# Designing a minibinder against a MIP18 family-like protein

The target is a MIP18 family-like domain-containing protein from the Patescibacteria group, and the sequence used may be just one domain of it. The site combines loops with neighboring helices, offering both hydrophobic and charged side chains.

Target sequence: MMTKQQVWDKLRKVIDPELKINIVDLGLVYKVTVGKKIHILMTLTSPGCPLAGMFEALVKHALKQLPRIDVDRDVQIELTFDPPWTSDMMSEAAKAELGF

Starting binder, 82 residues: GRRLSEEEERILDRYSVLMAAAYYEMGLSLEELRAIMLSAVEDEELKRLLEDFFDEFREFAREFRGDFRSFLRAFREYRRRR

Folding the sequences together gives this model.
């Protein structure tokens, strides 16, 4: 059985192309729910990013490493901008790396 | 050789960041990366542009030795000189 922590660990491998820091430390992942499906509620640093499709594909690819998973069947990624992302959502390590 | 607009160059720079991160940080093969890139893009003109760009990325990546951040700096310089 898959845990939330296993999902969070895989998401940490995904790098945001804008700030070049993993999406978890940037605070881009708002919620992870593990049930019959894995539901990921997340955002981007700017709305209207032309790379969103490739970014979502890379997030799904990172989760392919989870045991007994079919990412197309079992994973739902929901992109939201409510609330809009702000730099305050970053971890302290990410803030220090970017000079906040 | 076609000329690229400033917007096209900016978009390609963003794609280079995603590709380098996927290759060096996530461990995707160049073949996997190409497949994901092409499947995620619906616009045929953008897809053709990215195919040409990926060929350049792949050729540079095959010879480069380093990590994500050093690759990114070196590849950006390579592109500026072409």
């Amino acid at each position: 059985m898959m845990t939330k922590q296993q999902v969070w660990d895989k998401l940490r491998k995904v790098i945001d192309p804008e700030l070049k820091i993993n999406i978890v430390d940037l605070g881009l992942v708002y919620k992870v729910t593990v049930g019959k499906k894995i539901h990921i509620l997340m955002t981007l640093t700017s709305p209207g990013c032309p790379l969103a499709g490739m970014f979502e594909a890379l997030v799904k690819h990172a989760l392919k490493q989870l045991p007994r998973i079919d990412v197309d069947r079992d994973v739902q990624i929901e992109l939201t901008f409510d609330p809009p992302w702000t730099s305050d959502m970053m971890s302290e390590a990410a803030k220090a790396e970017l000079g906040f | 050789g076609r000329r690229l607009s400033e917007e096209e160059e900016r978009i390609l720079d963003r794609y280079s960041v995603l590709m380098a991160a996927a290759y060096y940080e996530m461990g995707l093969s160049l073949e996997e990366l190409r497949a994901i890139m092409l499947s995620a893009v619906e616009d045929e003109e953008l897809k053709r542009l990215l195919e040409d760009f990926f060929d350049e990325f792949r050729e540079f990546a095959r010879e480069f030795r380093g990590d994500f951040r050093s690759f990114l700096r070196a590849f950006r310089e390579y592109r500026r000189r072409r």

All structures and binding effects here are computed predictions, not experimental results. Each step makes substitutions in the template, the best design so far, and is compared with it. Residues belong to the binder unless marked as the target's.

## Step 1: R14H, L18I and R76S

Together, R14H, L18I and R76S leave predicted binding about level. In helix 1, H14 gives up the arginine's salt bridge to target E18 but still lies against it. I18 keeps leucine's hydrophobic contacts with target P17, M54, F55 and L58 while losing target L51. In helix 4, S76 removes a positive charge near target K20. Gains and losses may cancel, or each may be minor. The template stays.

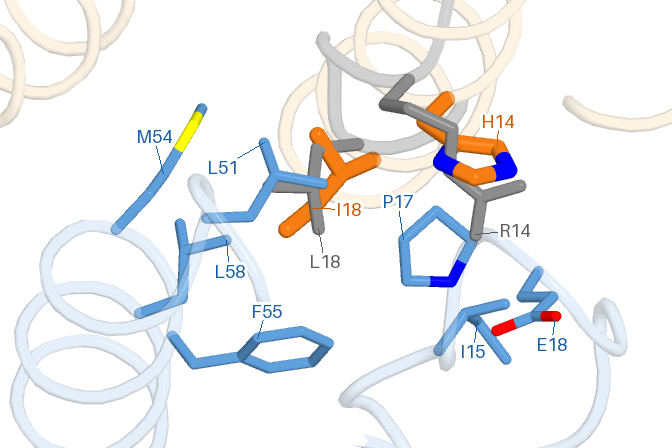
L18I and R14H near target P17, E18, L51 and F55, with old side chains gray, new ones orange and target residues blue. In every panel, a dashed line is a polar contact in that particular model; the text counts only contacts that most of the models share.

## Step 2: L18E, I36V and R76K

The combination of L18E, I36V and R76K is predicted to diminish binding sharply, and is dropped. No reliable placement of the binder emerges, so the new contacts are unknown. I36V shortens a helix 2 side chain touching target H61, and R76K keeps the charge near target K20. L18E is the likeliest culprit, since it puts a carboxylate where leucine sits among hydrophobic target residues, but it is not tested alone.

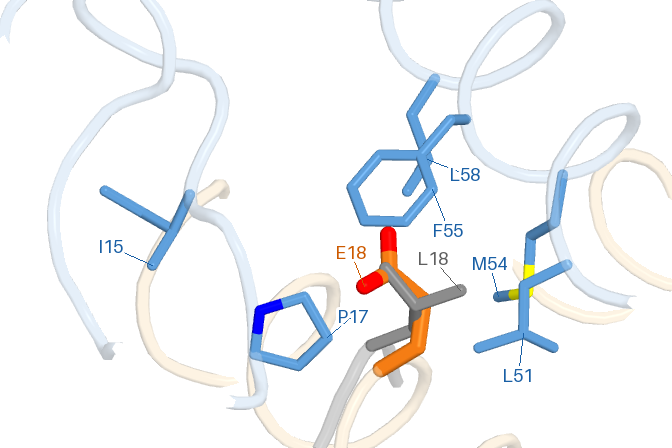
L18E with target P17, L51, M54, F55 and L58.

## Step 3: E32K, A40V and R69S

E32K, A40V and R69S are jointly predicted to diminish binding. The bound arrangement is too uncertain to interpret. In the template, E32 grazes target H61 and A40 rests against target M54, both from helix 2. R69, in helix 4, forms a salt bridge with target E97 and a hydrogen bond to the backbone of target K20, which serine is probably too short to replace. The blame cannot be assigned, and none is kept.

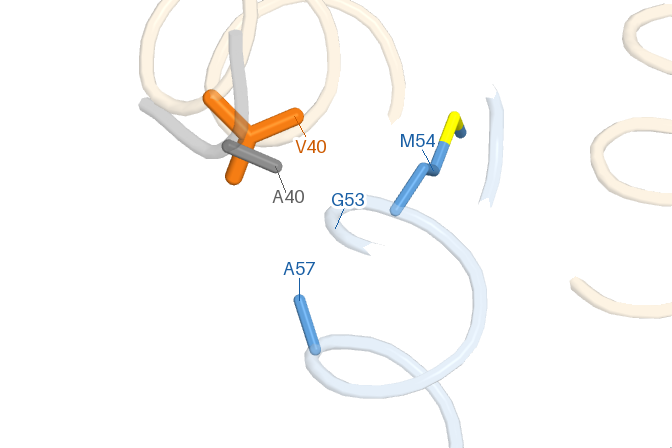
A40V beside target G53, M54 and A57.

## Step 4: M26L

M26L alone makes no real difference to predicted binding. Methionine, at the end of helix 1, reaches target K13, L58, H61 and A62. The shorter leucine keeps target K13 and A62, and a backbone hydrogen bond to target Q65 appears. Either flexible or branched hydrocarbon bulk seems acceptable here. The template retains methionine.

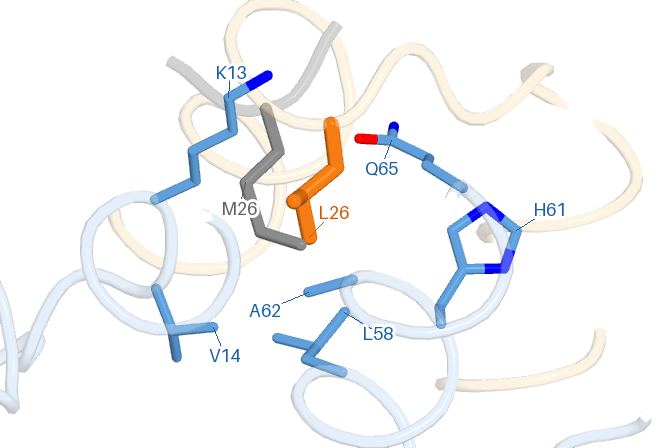
M26L among target K13, L58, H61, A62 and Q65.

## Step 5: R14Q

With R14Q, predicted binding holds steady. Glutamine loses the salt bridge to target E18, stays against target L51 and picks up target P17, while I11 gains target P50. The ion pair seems to be worth little, as is common when water competes for both charges. The substitution is not adopted.

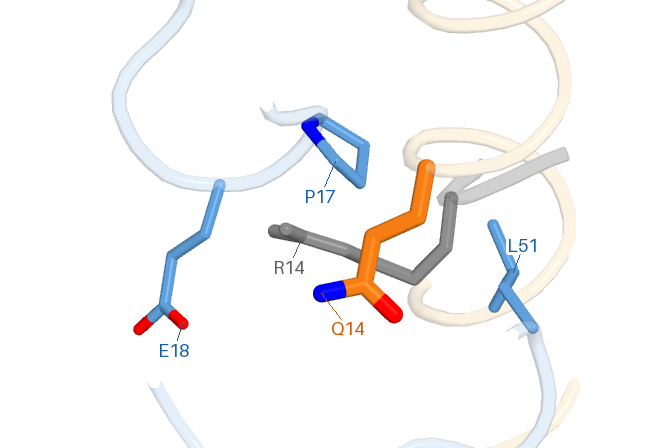
R14Q near target P17, E18 and L51.

## Step 6: E25I and A40Q

Pairing E25I with A40Q is predicted to boost binding greatly. In helix 1, E25 only brushes target I15, whereas isoleucine settles against both it and target K13, giving a hydrophobic partner to a hydrophobic residue. In helix 2, Q40 extends alanine's contact with target M54 to target G53 and A57, whose small size leaves room for a longer neighbor. M26 also gains a backbone hydrogen bond to target Q65. Either substitution could account for the gain, and both enter the template.

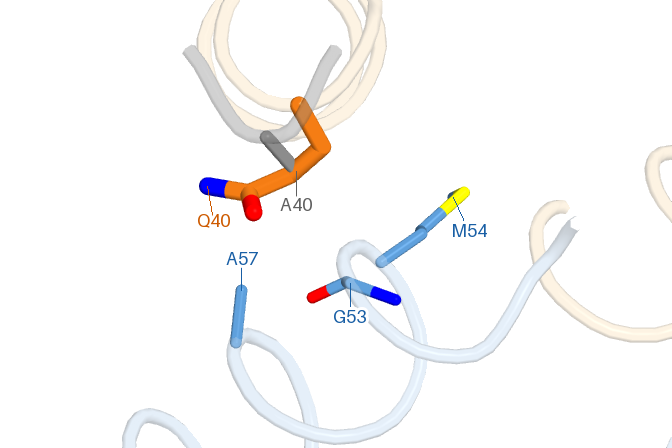
A40Q with target G53, M54 and A57.

## Step 7: Y15A

Y15A is predicted to boost binding. The helix 1 tyrosine lies against target L51 and M54, and alanine barely reaches the former. Its neighbors take over: I11 now meets target P50 and L51, and M19 meets target M54, although R14 and I36 lose some contact. The ring may have been keeping the helix from seating well, so a residue that touches the target is not necessarily helping. A15 is carried forward.

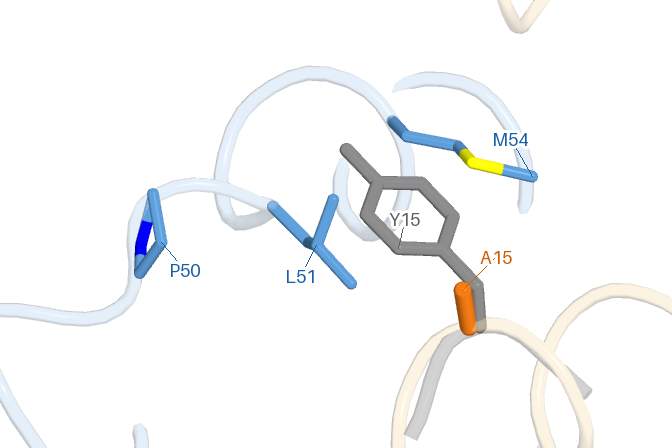
Y15A near target P50, L51 and M54.

## Step 8: L18M and M26F

Introducing L18M and M26F is predicted to diminish binding. M18 touches the same target residues as leucine. F26 keeps target K13 and A62 and adds target V14, but loses target L58 and H61, and A22 also parts from target L58. The rigid ring may fit poorly, or methionine may fill the hydrophobic patch less snugly. New salt bridges from D13 to target K20 and from E32 to target K64 do not compensate, and the pair is discarded.

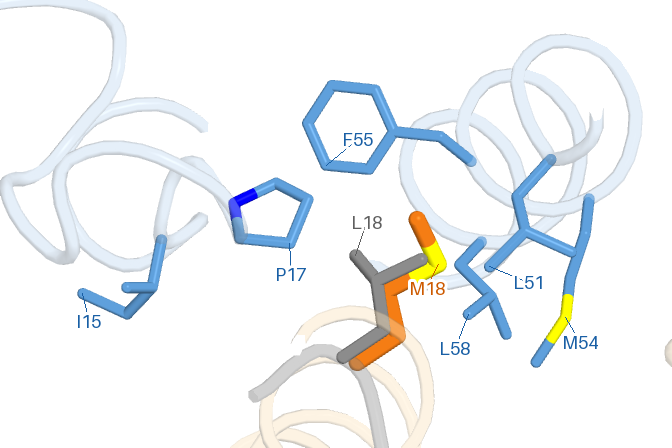
L18M among target P17, L51, M54, F55 and L58.

## Step 9: M37E

On its own, M37E is predicted to diminish binding severely. The helix 2 methionine lies against target M54, while glutamate only skims target G53. The whole binder shifts, and I11, R14 and V17 lose contacts along helix 1. A charge is probably costly to bury against the target's methionine, and the displacement suggests that this contact helps position the binder. M37 stays.

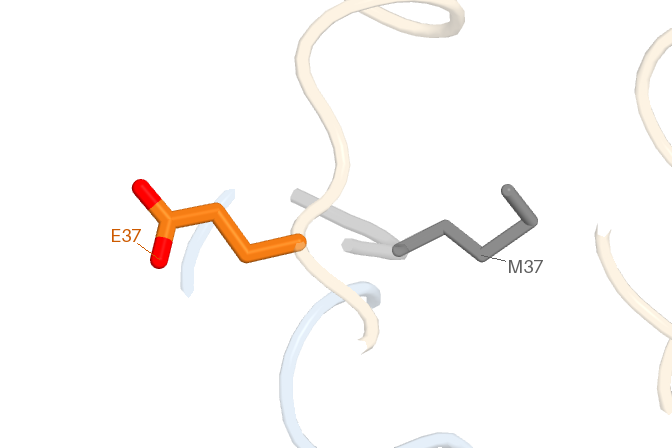
M37E, with the old binder laid onto the new pose and no target residue close enough to be drawn.

## Step 10: A21T, M26L and L30F

A21T, M26L and L30F together are predicted to boost binding. T21, in helix 1, keeps alanine's contact with target I15 using a slightly larger side chain. L26 holds target K13, L58 and A62 but not H61. Position 30, in helix 2, makes no lasting target contact before or after, so any effect is probably through the binder's own fold.

Elsewhere, V17 gains target I15, I36 gains target A57 and D13 pairs with target K20, while M19 leaves target M54 and R69 loses its salt bridge. M26L was neutral in an earlier template, which hints at the other substitutions without settling the credit. All three join the template.

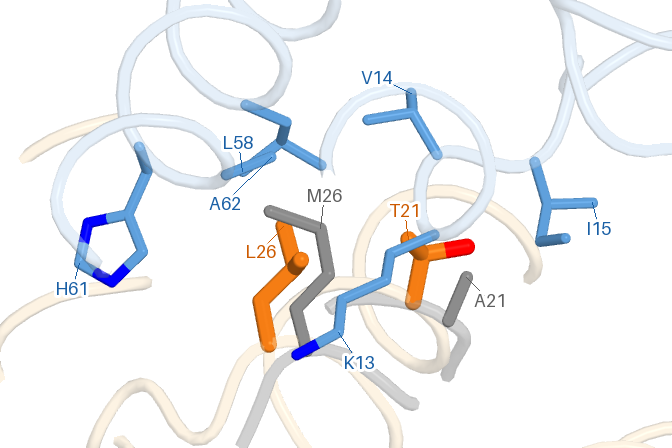
M26L and A21T with target K13, I15, L58 and A62.

## Step 11: V17F and V41F

The double substitution V17F and V41F is predicted to diminish binding strongly. F17, in helix 1, meets the same target I15, P17 and K20 as valine, and F41, in the loop after helix 2, adds target L51 to target M54. However, A22, I25 and I36 lose target L58, I15 and M54, respectively. One or both rings may prop the interface open at the expense of these hydrophobic contacts. Both valines remain.

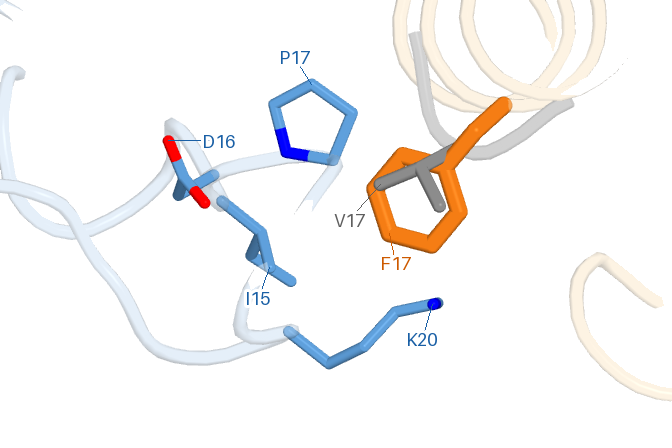
V17F against target I15, D16, P17 and K20.

## Step 12: L26A

A large drop in predicted binding follows L26A. Leucine fills the space between target K13, L58 and A62, whereas alanine makes only glancing contacts along the target helix. A22, I25 and I36 also lose contacts. Since methionine and leucine both serve here, the position appears to need a sizeable aliphatic side chain that a methyl group cannot replace. L26 is retained.

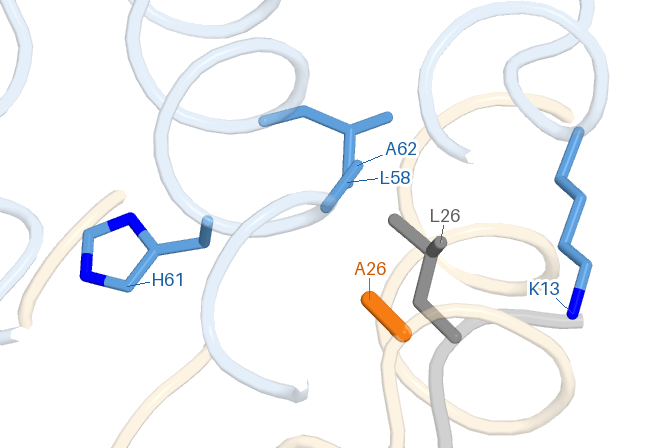
L26A near target K13, L58, H61 and A62.

## Step 13: R14L

R14L leaves predicted binding essentially unchanged. Leucine lies against target P17 and E18 without the arginine's salt bridge, and D13's pairing with target K20 also disappears. As with histidine and glutamine earlier, the result suggests that position 14 does not need its charge. The template keeps arginine.

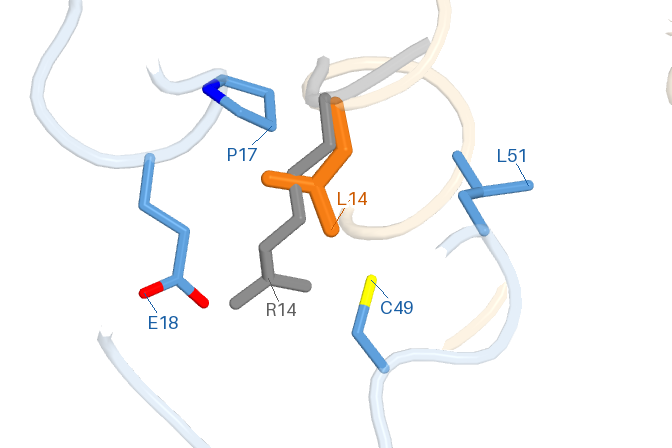
R14L near target P17, E18, C49 and L51.

## Step 14: L28H

L28H is predicted to diminish binding. In the loop after helix 1, leucine rests against target H61. Histidine keeps that contact, adds a hydrogen bond to the same residue's backbone and reaches target K64. Meanwhile, I36 and Q40 lose target M54, and A22 loses target L58, though T21 and M37 pick it up. The added polar contact apparently does not pay for the rearranged hydrophobic ones, and leucine stays.

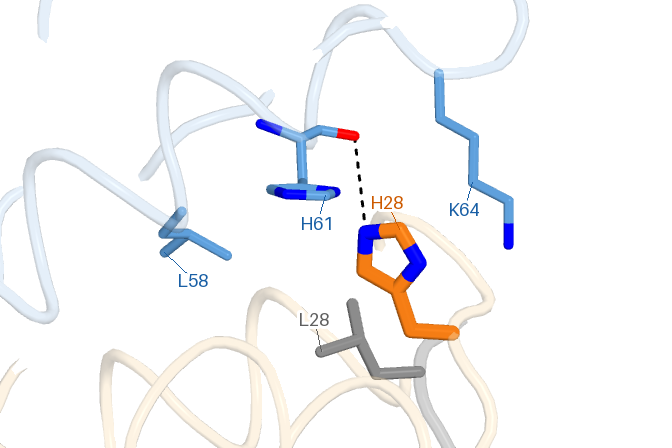
L28H with target L58, H61 and K64.

## Step 15: I25P

The model predicts that I25P diminishes binding substantially. Isoleucine covers target K13 and I15, while proline hardly meets the lysine and loses the isoleucine. Proline also lacks the backbone NH that a helix needs, so it may distort the end of helix 1. That would fit the loss of contacts at L28, I36 and L46. The substitution is set aside.

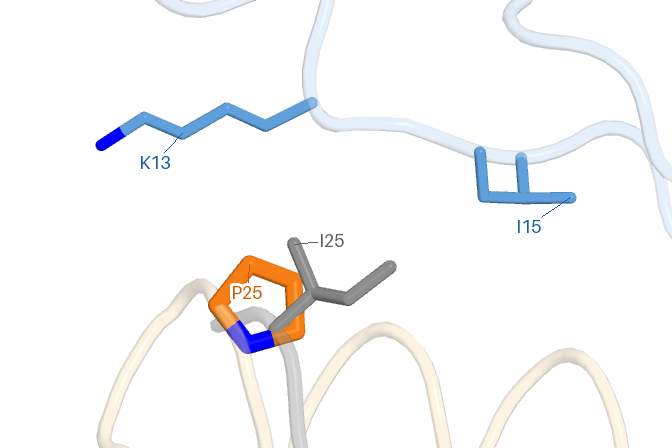
I25P beside target K13 and I15.

## Step 16: L46A

Predicted binding falls steeply with L46A. This helix 3 leucine lies against the ring of target P50, which alanine no longer reaches. Farther away, L26 loses target L58, and I36 loses target M54 and A57. The leucine may anchor this edge of the interface, support the binder's helices, or both. It stays in the template.

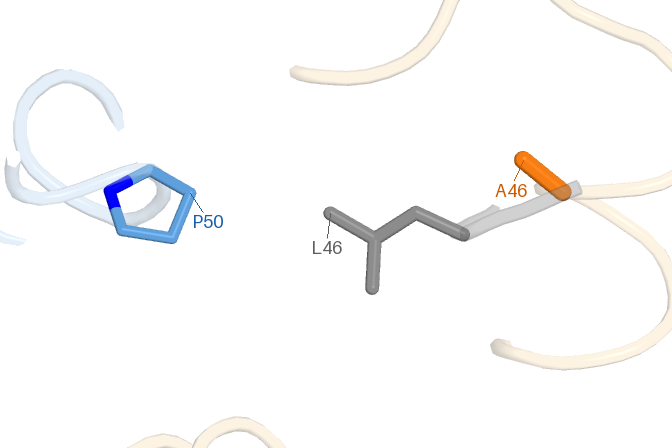
L46A next to target P50.

## Step 17: A15V, I25V and F68T

As a set, A15V, I25V and F68T are predicted to diminish binding greatly. V15 makes firmer contact with target L51, but I11 loses target P50 and L51, the contacts it gained with Y15A. Both V25 and T68, the latter in helix 4, lose target I15. Uncovering that hydrophobic residue and crowding position 15 are both plausible causes, and this step cannot separate them. None is carried forward.

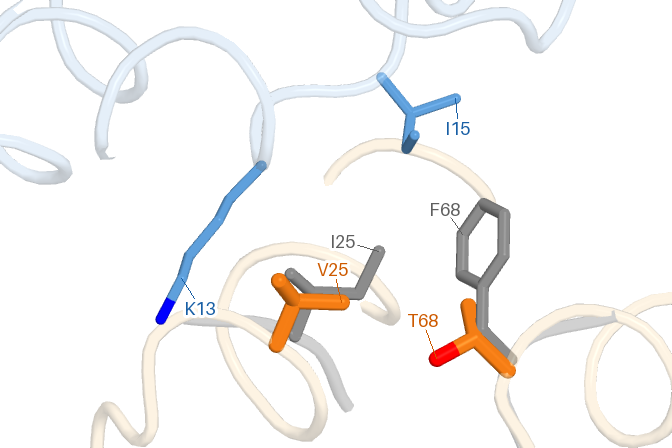
I25V and F68T around target K13 and I15.

## Step 18: T21Y and A22L

T21Y with A22L is predicted to diminish binding by a wide margin. Y21 leaves target I15 for target P17 and L58, and L22 adds target M54 to alanine's contact with target L58. The binder moves to a different pose, in which I11 loses target L51 and D13 sits near the like charge of target E18. This stretch of helix 1 probably lies too close to the target for so much added bulk. The template is unchanged.

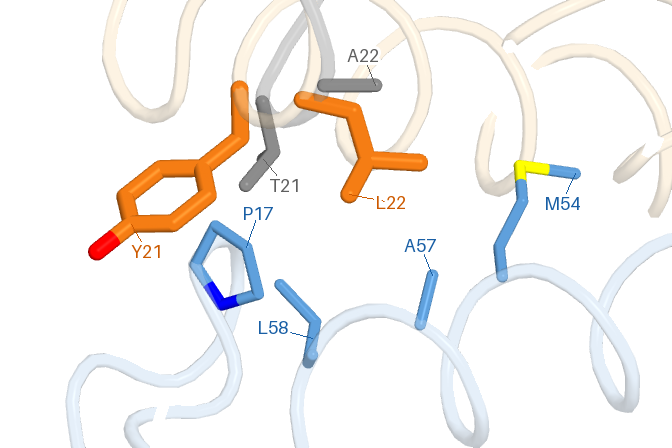
T21Y and A22L near target P17, M54, A57 and L58, with the old binder laid onto the new pose.

## Step 19: A15R, L18I and L46E

Combining A15R, L18I and L46E is predicted to diminish binding heavily, and the set is not kept. The model cannot place the binder dependably, so only the old contacts are available. A15R puts a long, charged side chain beside target L51, and L46E replaces the hydrophobic partner of target P50 with an acid. Both are more suspect than the conservative L18I, which was tolerated in the step 1 combination.

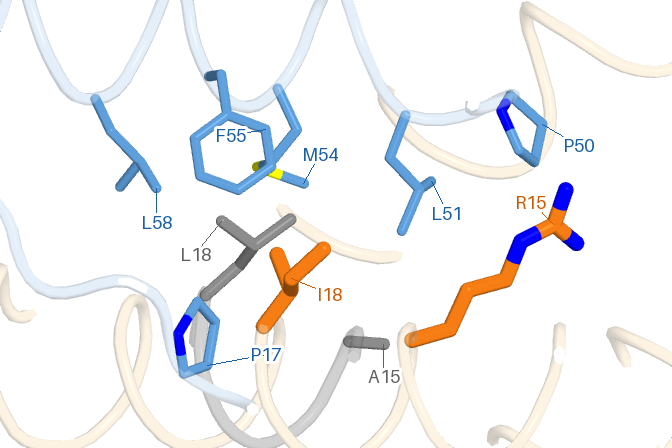
L18I and A15R near target P17, P50, L51 and M54.

## What the target wants from a binder

The best design is the template from step 10, carrying Y15A, A21T, E25I, M26L, L30F and A40Q. It is predicted to bind far more strongly than the starting binder, and its interface is modelled with confidence.

Final sequence: GRRLSEEEERILDRASVLMATAYYILGLSFEELRAIMLSQVEDEELKRLLEDFFDEFREFAREFRGDFRSFLRAFREYRRRR

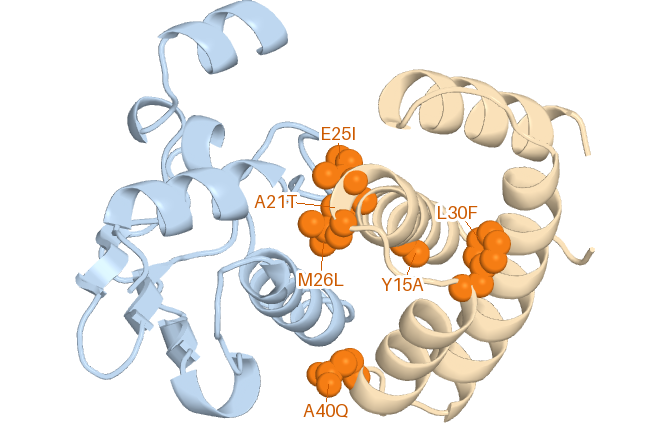
The final complex, with the target pale blue, the binder pale orange and side chains that differ from the start as orange spheres.

The predictions favor a closely fitted, mostly hydrophobic interface. Helix 1 carries much of it: L18 sits among target P17, L51, F55 and L58, I25 covers target K13 and I15, and L26 fills the space by target L58 and A62. M37 on target M54, L46 on target P50 and L28 on target H61 complete the hydrophobic rim. Single substitutions give the clearest support for aliphatic side chains at 25, 26, 28, 37 and 46. The case for L18, for F68 on target I15 and for Q40 across target G53, M54 and A57 rests on combined changes.

The predictions also favor modest side chains where the surfaces meet closely: alanine at 15 and, with less certainty, the small residues at 17, 21, 22 and 41. Position 14 accepts varied chemistry, and its salt bridge appears dispensable. The changes to avoid are charges against the hydrophobic patch, proline at 25, alanine at 26 or 46, and bulk or polar contacts that come at the cost of the fit around target I15, M54 and L58.